# Editing a nanobody against a FeoA-like domain

The starting design is a 125-residue nanobody with no dependable predicted position on its target, a ferrous iron transporter FeoA-like domain-containing protein from an unclassified Acidobacteriota bacterium. Every structure and outcome here is computed, and none has experimental confirmation.

Target sequence: MEPQPDENRQGSEAGIRLVQLGRGDRGRMAAAELERDECQLLHALGLTDRCLLKVCKQGDPCIVQVRATRIGISQRLAERILVVPAESE

Starting nanobody: QVQLVESGGGSVQAGGSLRLSCAASGSISSIKVLGWFRQAPGKEREGVAALYIEVGVPYYANSVKGRFTVSLDNAKNTVYLQMNSLKPEDTALYYCAAQREIIVFGGYPEYIDYWGQGTQVTVSA

Predicted starting complex, target first:
């Protein structure tokens, strides 16, 4: 029942899972394998397509920074979010 | 330390309205999210509405969207929940909740830093 690492990149040709970024790493939102309600919540919080985020803390919750705001994402949701590693800002 | 004091609960017939209030005091400058959870008999505590203070963004659970409105009076440090078109399934103990970090909502009460005492809302058919 475990996802395979190579197949976890299938949602975007350049994407990796949010949980795979290290502390301090930056990434751009690519895709999310989430229910519609969960995506709407993230979108309302400013986690929109291609938004730049920085990982402040991995774990449960995974804490990311989006612009001037810190957002905690439960581990369960973070495992389903794909990001493209990116430069700062 | 933050204290949250709720008021405004009560009994109402279906279709009616109530307004809940939650006054925050103490070290409130550190609070990033103020919101509301509810717990119906035999169910787990669930998120209802939240206001993300620094960005001014509200969030609503799908079951209450269009019927409930969350707002903040900064001068009084008081968050409100206006509940319109109430249904019997809205019957629950409603809790004010505060977070020092923005954490994705969705039924994770362990992320809440401060809770109010709860105020009962009862909606009769």
């Amino acid at each position: 029942m475990e996802p395979q690492p190579d197949e976890n990149r299938q949602g975007s040709e350049a994407g990796i899972r949010l949980v795979q970024l290290g502390r301090g790493d930056r990434g751009r939102m690519a895709a999310a394998e989430l229910e519609r309600d969960e995506c709407q919540l993230l979108h309302a919080l400013g986690l929109t397509d291609r938004c730049l985020l920085k990982v402040c803390k991995q774990g449960d919750p995974c804490i990311v920074q989006v612009r001037a705001t810190r957002i905690g994402i439960s581990q369960r949701l973070a495992e389903r979010i794909l990001v493209v590693p990116a430069e700062s800002e | 330390q933050v204290q949250l004091v709720e008021s405004g609960g009560g009994s109402v017939q279906a279709g009616g309205s109530l307004r809940l209030s939650c006054a925050a005091s103490g070290s409130i400058s550190s609070i990033k999210v103020l919101g509301w959870f509810r717990q119906a008999p035999g169910k787990e505590r669930e998120g209802v509405a939240a206001l993300y203070i620094e960005v001014g963004v509200p969030y609503y659970a799908n079951s209450v969207k269009g019927r409930f409105t969350v707002s903040l009076d900064n001068a009084k440090n008081t968050v409100y929940l206006q509940m319109n078109s109430l249904k019997p399934e809205d019957t629950a103990l409603y809790y004010c909740a505060a977070q020092r970090e923005i954490i994705v909502f969705g039924g994770y009460p362990e992320y809440i830093d401060y809770w109010g005492q709860g105020t009962q809302v009862t909606v009769s058919a």

Residues are numbered sequentially along each chain, without an antibody numbering scheme.

## Trial 1

Two CDR3 residues change: V to R at position 104 and Y to R at position 111. Neither has known contacts. The pair is expected to weaken binding. The nanobody's placement stays uncertain, so no contact explains why.

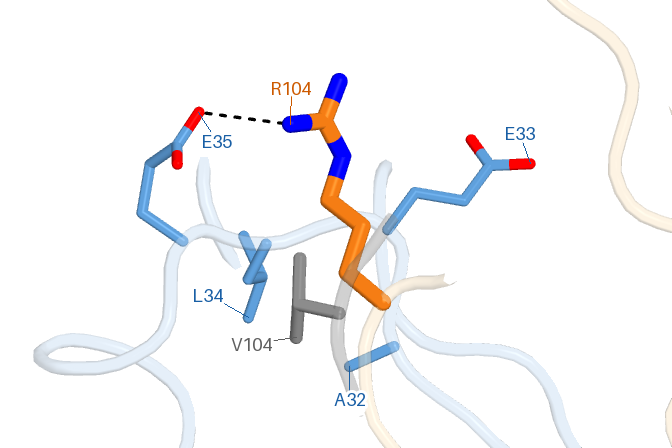
V104R near target residues E33, L34 and E35, with the old side chain gray, the new one orange and the target blue. Dashes in these pictures mark polar contacts in a single prediction; only those that persist from model to model count as bonds in the text.

## Trial 2

Y to N at position 111 trades an aromatic ring with no established partner for a small amide. Predicted affinity falls below that of the starting design. The ring may be useful, but there is still no reliable pose to show how.

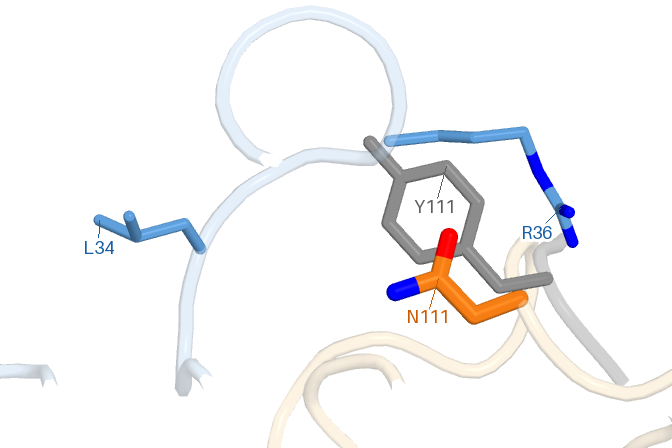
Y111N with target residues L34 and R36.

## Trial 3

I to G at position 102 and V to M at position 104 replace two branched CDR3 side chains, neither with defined contacts. In the prediction, these edits appear to impair binding. Glycine may loosen the loop, though the pose remains unresolved and either edit could be responsible.

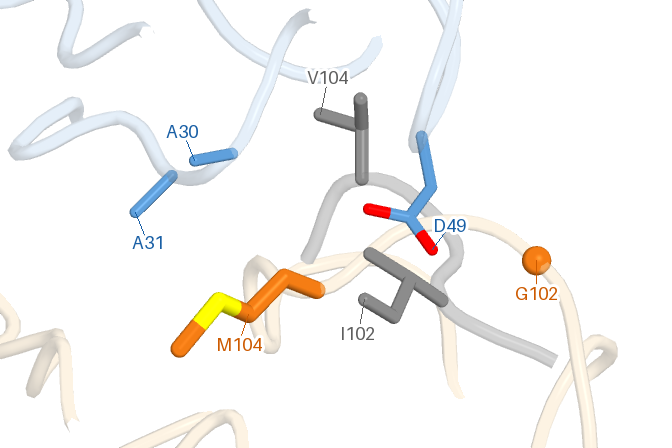
V104M and I102G with target residues A30, A31 and D49.

## Trial 4

Next come I to P at position 102 and Y to N at position 108, both in CDR3 and without known partners. Against the target, this variant is predicted to perform worse than the starting design. It finds no clear placement either, leaving the cause open.

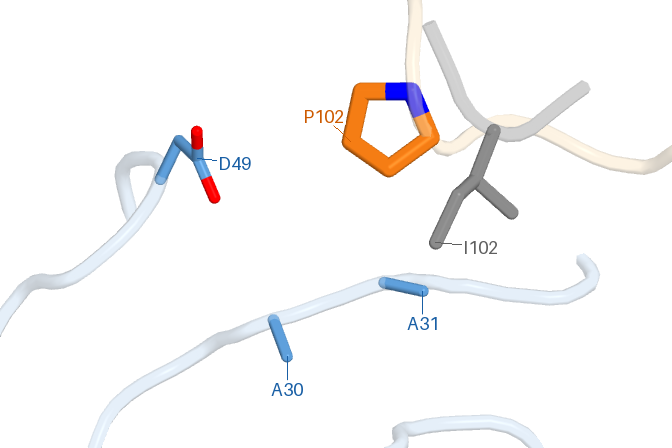
I102P with target residues A30, A31 and D49.

## Trial 5

V to I at position 57 adds one carbon to a CDR2 side chain with no established contacts. The edit is expected to improve binding, and this becomes the best design so far.

A defined pose emerges, with I57 resting against the target's helical L41. The extra reach probably improves the hydrophobic fit. In this pose, CDR3 forms backbone hydrogen bonds with G72 in a target strand.

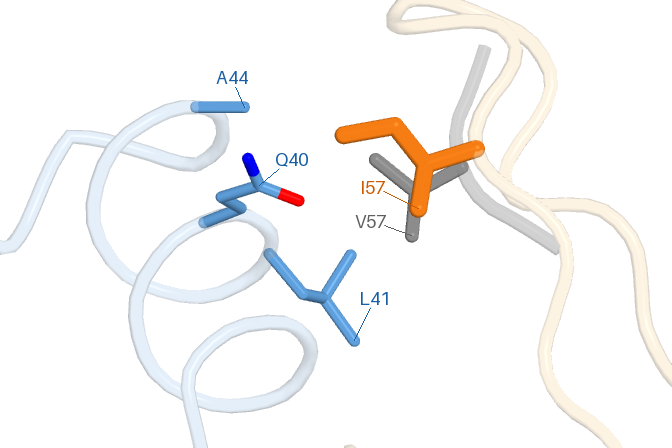
V57I with target residues Q40, L41 and A44.

## Trial 6

The edits are Y to L at position 108 and Y to W at position 111. Y108 hydrogen-bonds to the target's D60 and lies against its loop residues D60, P61 and S74, while Y111 touches the target's P61 and I63.

Predicted affinity is about the same, and the edits are not kept. L108 has no lasting contact, and W111 holds only P61. Either the lost contacts matter little or the larger ring compensates.

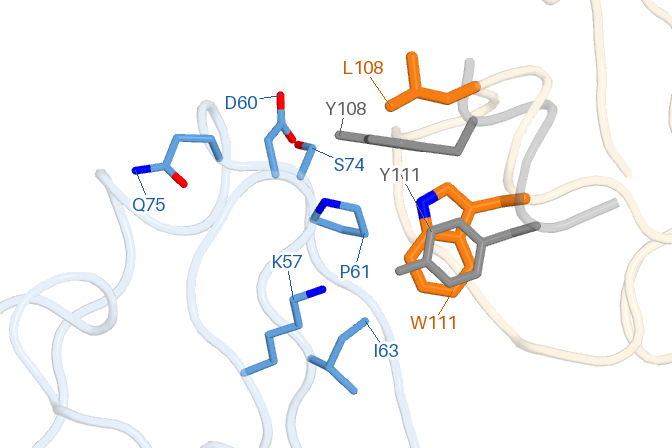
Y111W and Y108L with target residues D60, P61, I63 and S74.

## Trial 7

V to P at position 104 comes with Y to I at position 108. V104 touches the target's L42 and pairs its backbone with G72, while Y108 meets the target's D60, P61 and S74.

The modelled pair appears to impair binding, and the pose becomes uncertain. Proline has no backbone NH to donate and could disrupt the pairing, though I108 may also contribute.

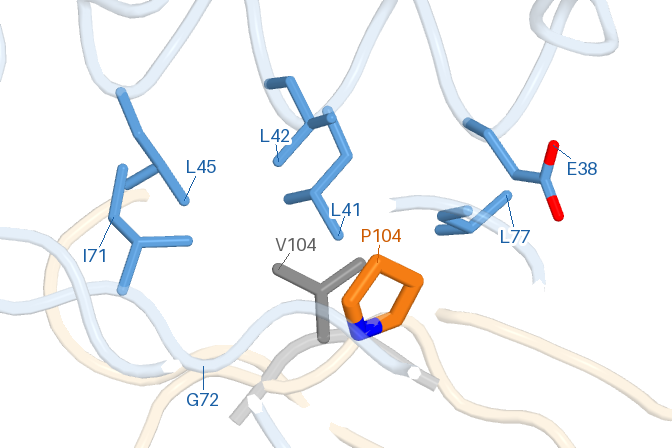
V104P with target residues L41, L42 and G72.

## Trial 8

I to Q at position 102 alters a residue that leans on the target's L45 and shares a backbone hydrogen bond with G72. This variant is predicted to perform worse than the best design so far, and it has no dependable placement. Glutamine can still make backbone bonds, so the likely problem is a polar amide beside hydrophobic L45.

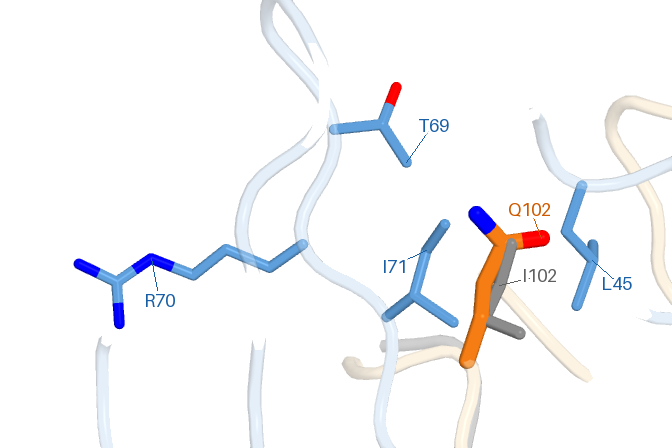
I102Q with target residues L45, R70 and I71.

## Trial 9

Y to H at position 108 shrinks the ring that meets the target's D60, P61 and S74. The edit is expected to weaken binding, and the pose is no longer clear. Histidine may not reach D60 as tyrosine does. That is at best a partial explanation, since leucine was tolerated here alongside W111.

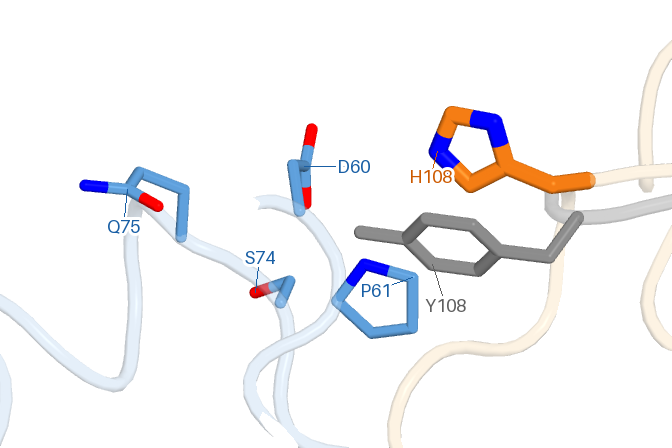
Y108H with target residues D60, P61 and S74.

## Trial 10

I to R at position 103 is paired with Y to F at position 111. I103 lies over the target's G72, and Y111 against its P61 and I63.

Predicted affinity drops sharply, with no reliable pose. A long, charged arginine seems a bigger disturbance than a missing hydroxyl, but the two edits are not separated.

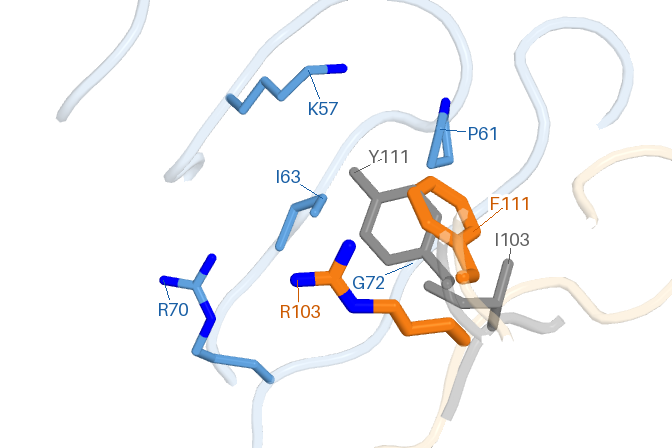
Y111F and I103R with target residues P61, I63 and G72.

## Trial 11

The edits are Y to H at position 59 in CDR2 and F to P at position 105 in CDR3. Y59 has no persistent contact, while F105 touches the target's E38, L41 and L77.

In the prediction, the pair appears to improve binding greatly, giving a new best design so far. H59 only grazes the target's D37, E38 and L41, P105 keeps just L77, and Y111 loses the target's I63. These contacts do not explain the gain. Proline may stiffen CDR3 in a useful shape, but neither edit can take the credit alone.

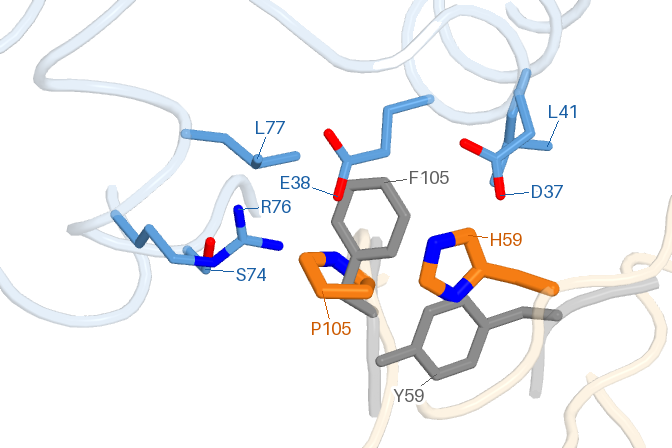
F105P and Y59H with target residues D37, E38, L41 and L77.

## Trial 12

I to D at position 102 and I to S at position 103 make two neighbors polar. I102 now touches the target's L45 and I71 and pairs with G72, while I103 covers the target's P61 and G72.

This variant is predicted to perform far worse than the best design so far, and its placement is unresolved. Stripping hydrophobic surface from this stretch probably leaves the backbone pairing unsupported.

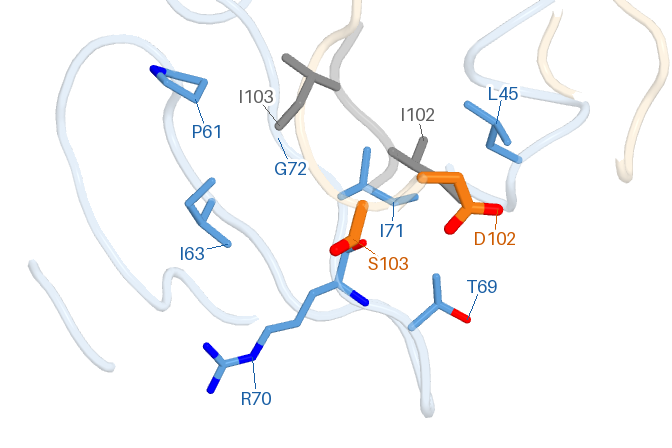
I102D and I103S with target residues L45, P61, I71 and G72.

## Trial 13

Y to L at position 52 in CDR2 accompanies I to R at position 103. Y52 rests on the target's L41, and I103 on its P61 and G72.

The pair is expected to weaken binding severely, and no clear pose remains. Both variants carrying R103 fare badly, which casts suspicion on arginine, although each has a second edit.

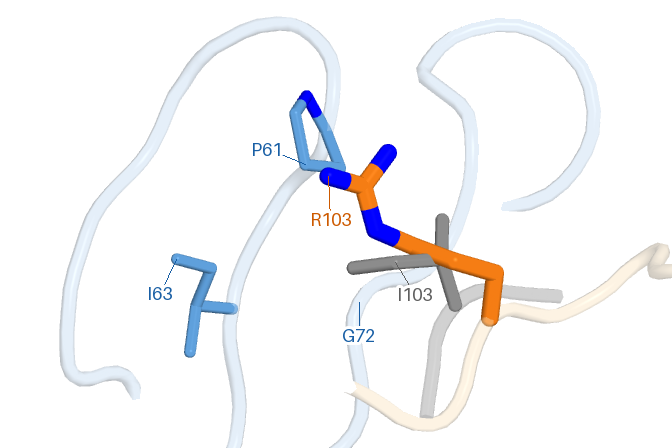
I103R with target residues P61, I63 and G72.

## Trial 14

I to D at position 102 is joined by Y to D at position 111. I102 meets the target's L45, I71 and G72, and Y111 its P61.

Predicted affinity is greatly diminished, and the nanobody has no settled position. Carboxylates are costly to bury and probably suit neither of these nonpolar spots.

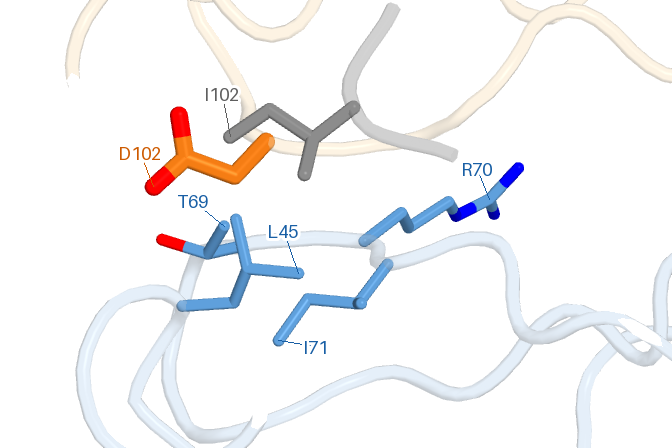
I102D with target residues L45, R70 and I71.

## Trial 15

I to V at position 57 restores the original residue where isoleucine meets the target's L41. The modelled edit appears to impair binding severely. V57 only brushes L41, and the nanobody's V55 loses the target's L45. A single carbon seems to help seat CDR2 against the helix.

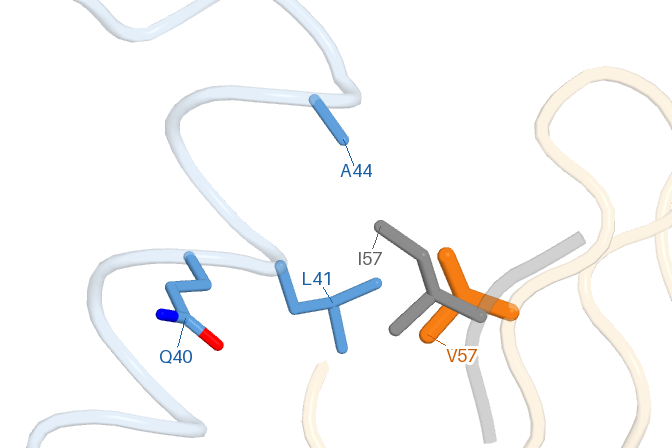
I57V with target residues Q40, L41 and A44.

## Trial 16

I to V at position 53 in CDR2 and I to V at position 112 in CDR3 trim two residues with no steady hold on the target. This variant is predicted to perform better and becomes the best design so far. Neither valine makes a lasting contact, so the effect may be indirect, perhaps through loop shape.

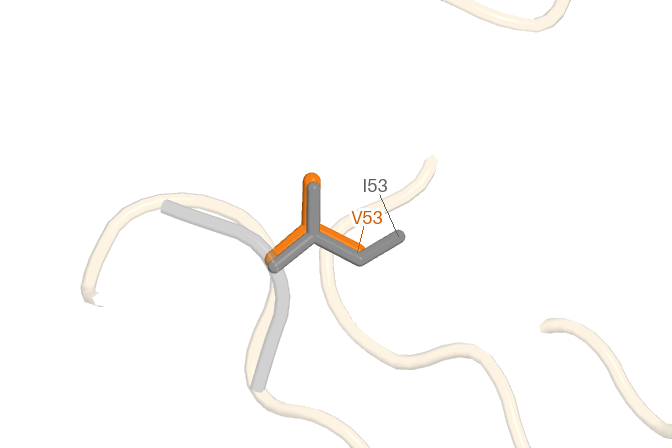
I53V, with no target residue close enough to draw.

## Trial 17

The edits are I to T at position 57 and P to L at position 105. I57 touches the target's L41, and P105 its L77.

The pair is expected to weaken binding greatly. T57 still meets L41, and L105 reaches the target's E38, L41 and L77, with a backbone hydrogen bond to S74. However, the nanobody's framework K65 loses its salt bridge with the target's D37. A smaller, more polar residue at 57 or a looser CDR3 could outweigh the added contacts.

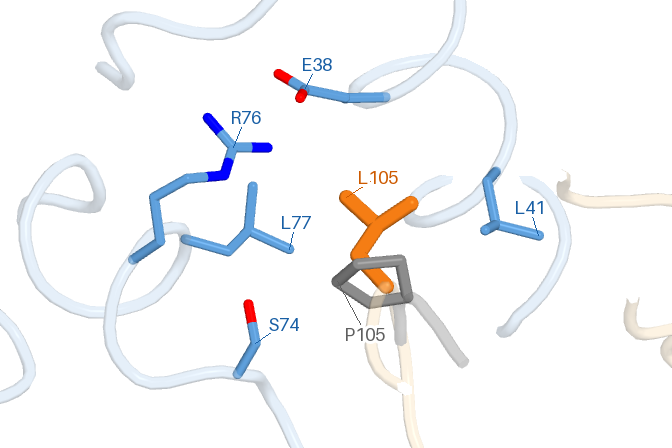
P105L with target residues E38, L41, S74 and L77.

## Trial 18

H to Y at position 59 comes with P to T at position 105. H59 skims the target's D37, E38 and L41, and P105 rests on its L77.

Predicted affinity falls, so the edits are dropped. Y59 lies against the target's D37 and E38 and hydrogen-bonds to E38 and R76. T105 keeps the target's L77 and V104 gains it, while I102 loses the target's I71. Losing proline's rigidity may cost more than the new bonds return, but that remains an inference.

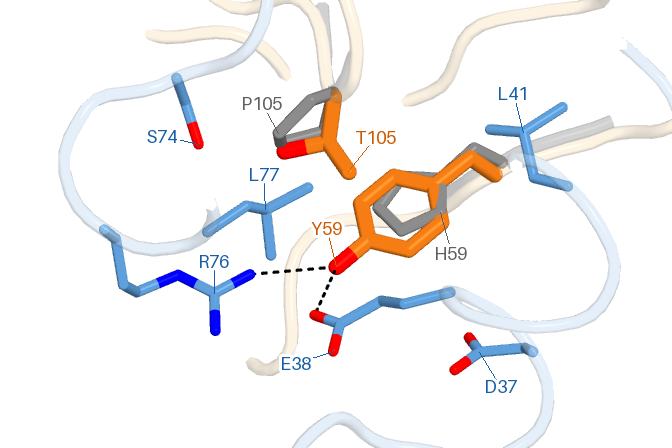
H59Y and P105T with target residues D37, E38, R76 and L77.

## What this target wants

The best design overall comes from trial 16 and carries I53V, V57I, Y59H, F105P and I112V. It has a confidently modelled interface and is predicted to bind far better than the start.

Final nanobody: QVQLVESGGGSVQAGGSLRLSCAASGSISSIKVLGWFRQAPGKEREGVAALYVEVGIPHYANSVKGRFTVSLDNAKNTVYLQMNSLKPEDTALYYCAAQREIIVPGGYPEYVDYWGQGTQVTVSA

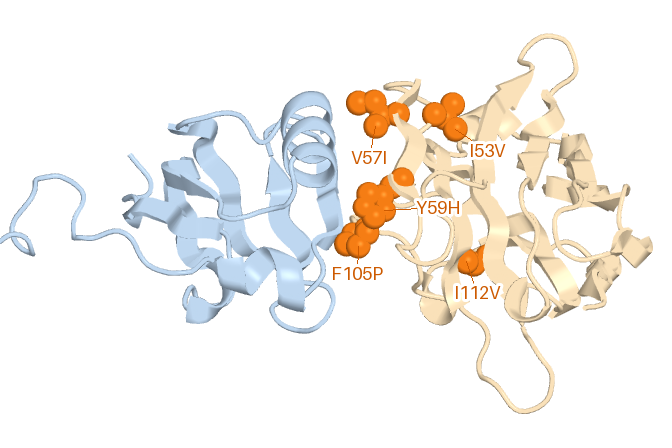
The final complex, with the target pale blue, the nanobody pale orange and side chains that differ from the start as orange spheres.

The predictions favor hydrophobic cover for the target's helix. In CDR2, Y52 and I57 meet the target's L41, while V55 meets A44 and L45. The clearest preference is for isoleucine over valine at 57. Framework K65 adds a salt bridge to the target's D37.

In CDR3, they favor branched hydrophobic residues at 102 to 104. I102 covers the target's L45 and I71, I103 its P61 and G72, and V104 its L41 and L42. The backbones of I102 and V104 hydrogen-bond to the target's G72, and V104 also bonds to S74. Y108 and Y111 lie against the target's P61, with Y108 bonding to D60, though the L108 and W111 pair does about as well.

Proline at 105, beside the target's L77, is favored together with histidine at 59, as is the pair of valines at 53 and 112. The predictions argue against polar or charged residues at 102 to 104, and against glycine or proline there, mostly on the evidence of paired edits. Extra contacts alone do not guarantee better predicted binding.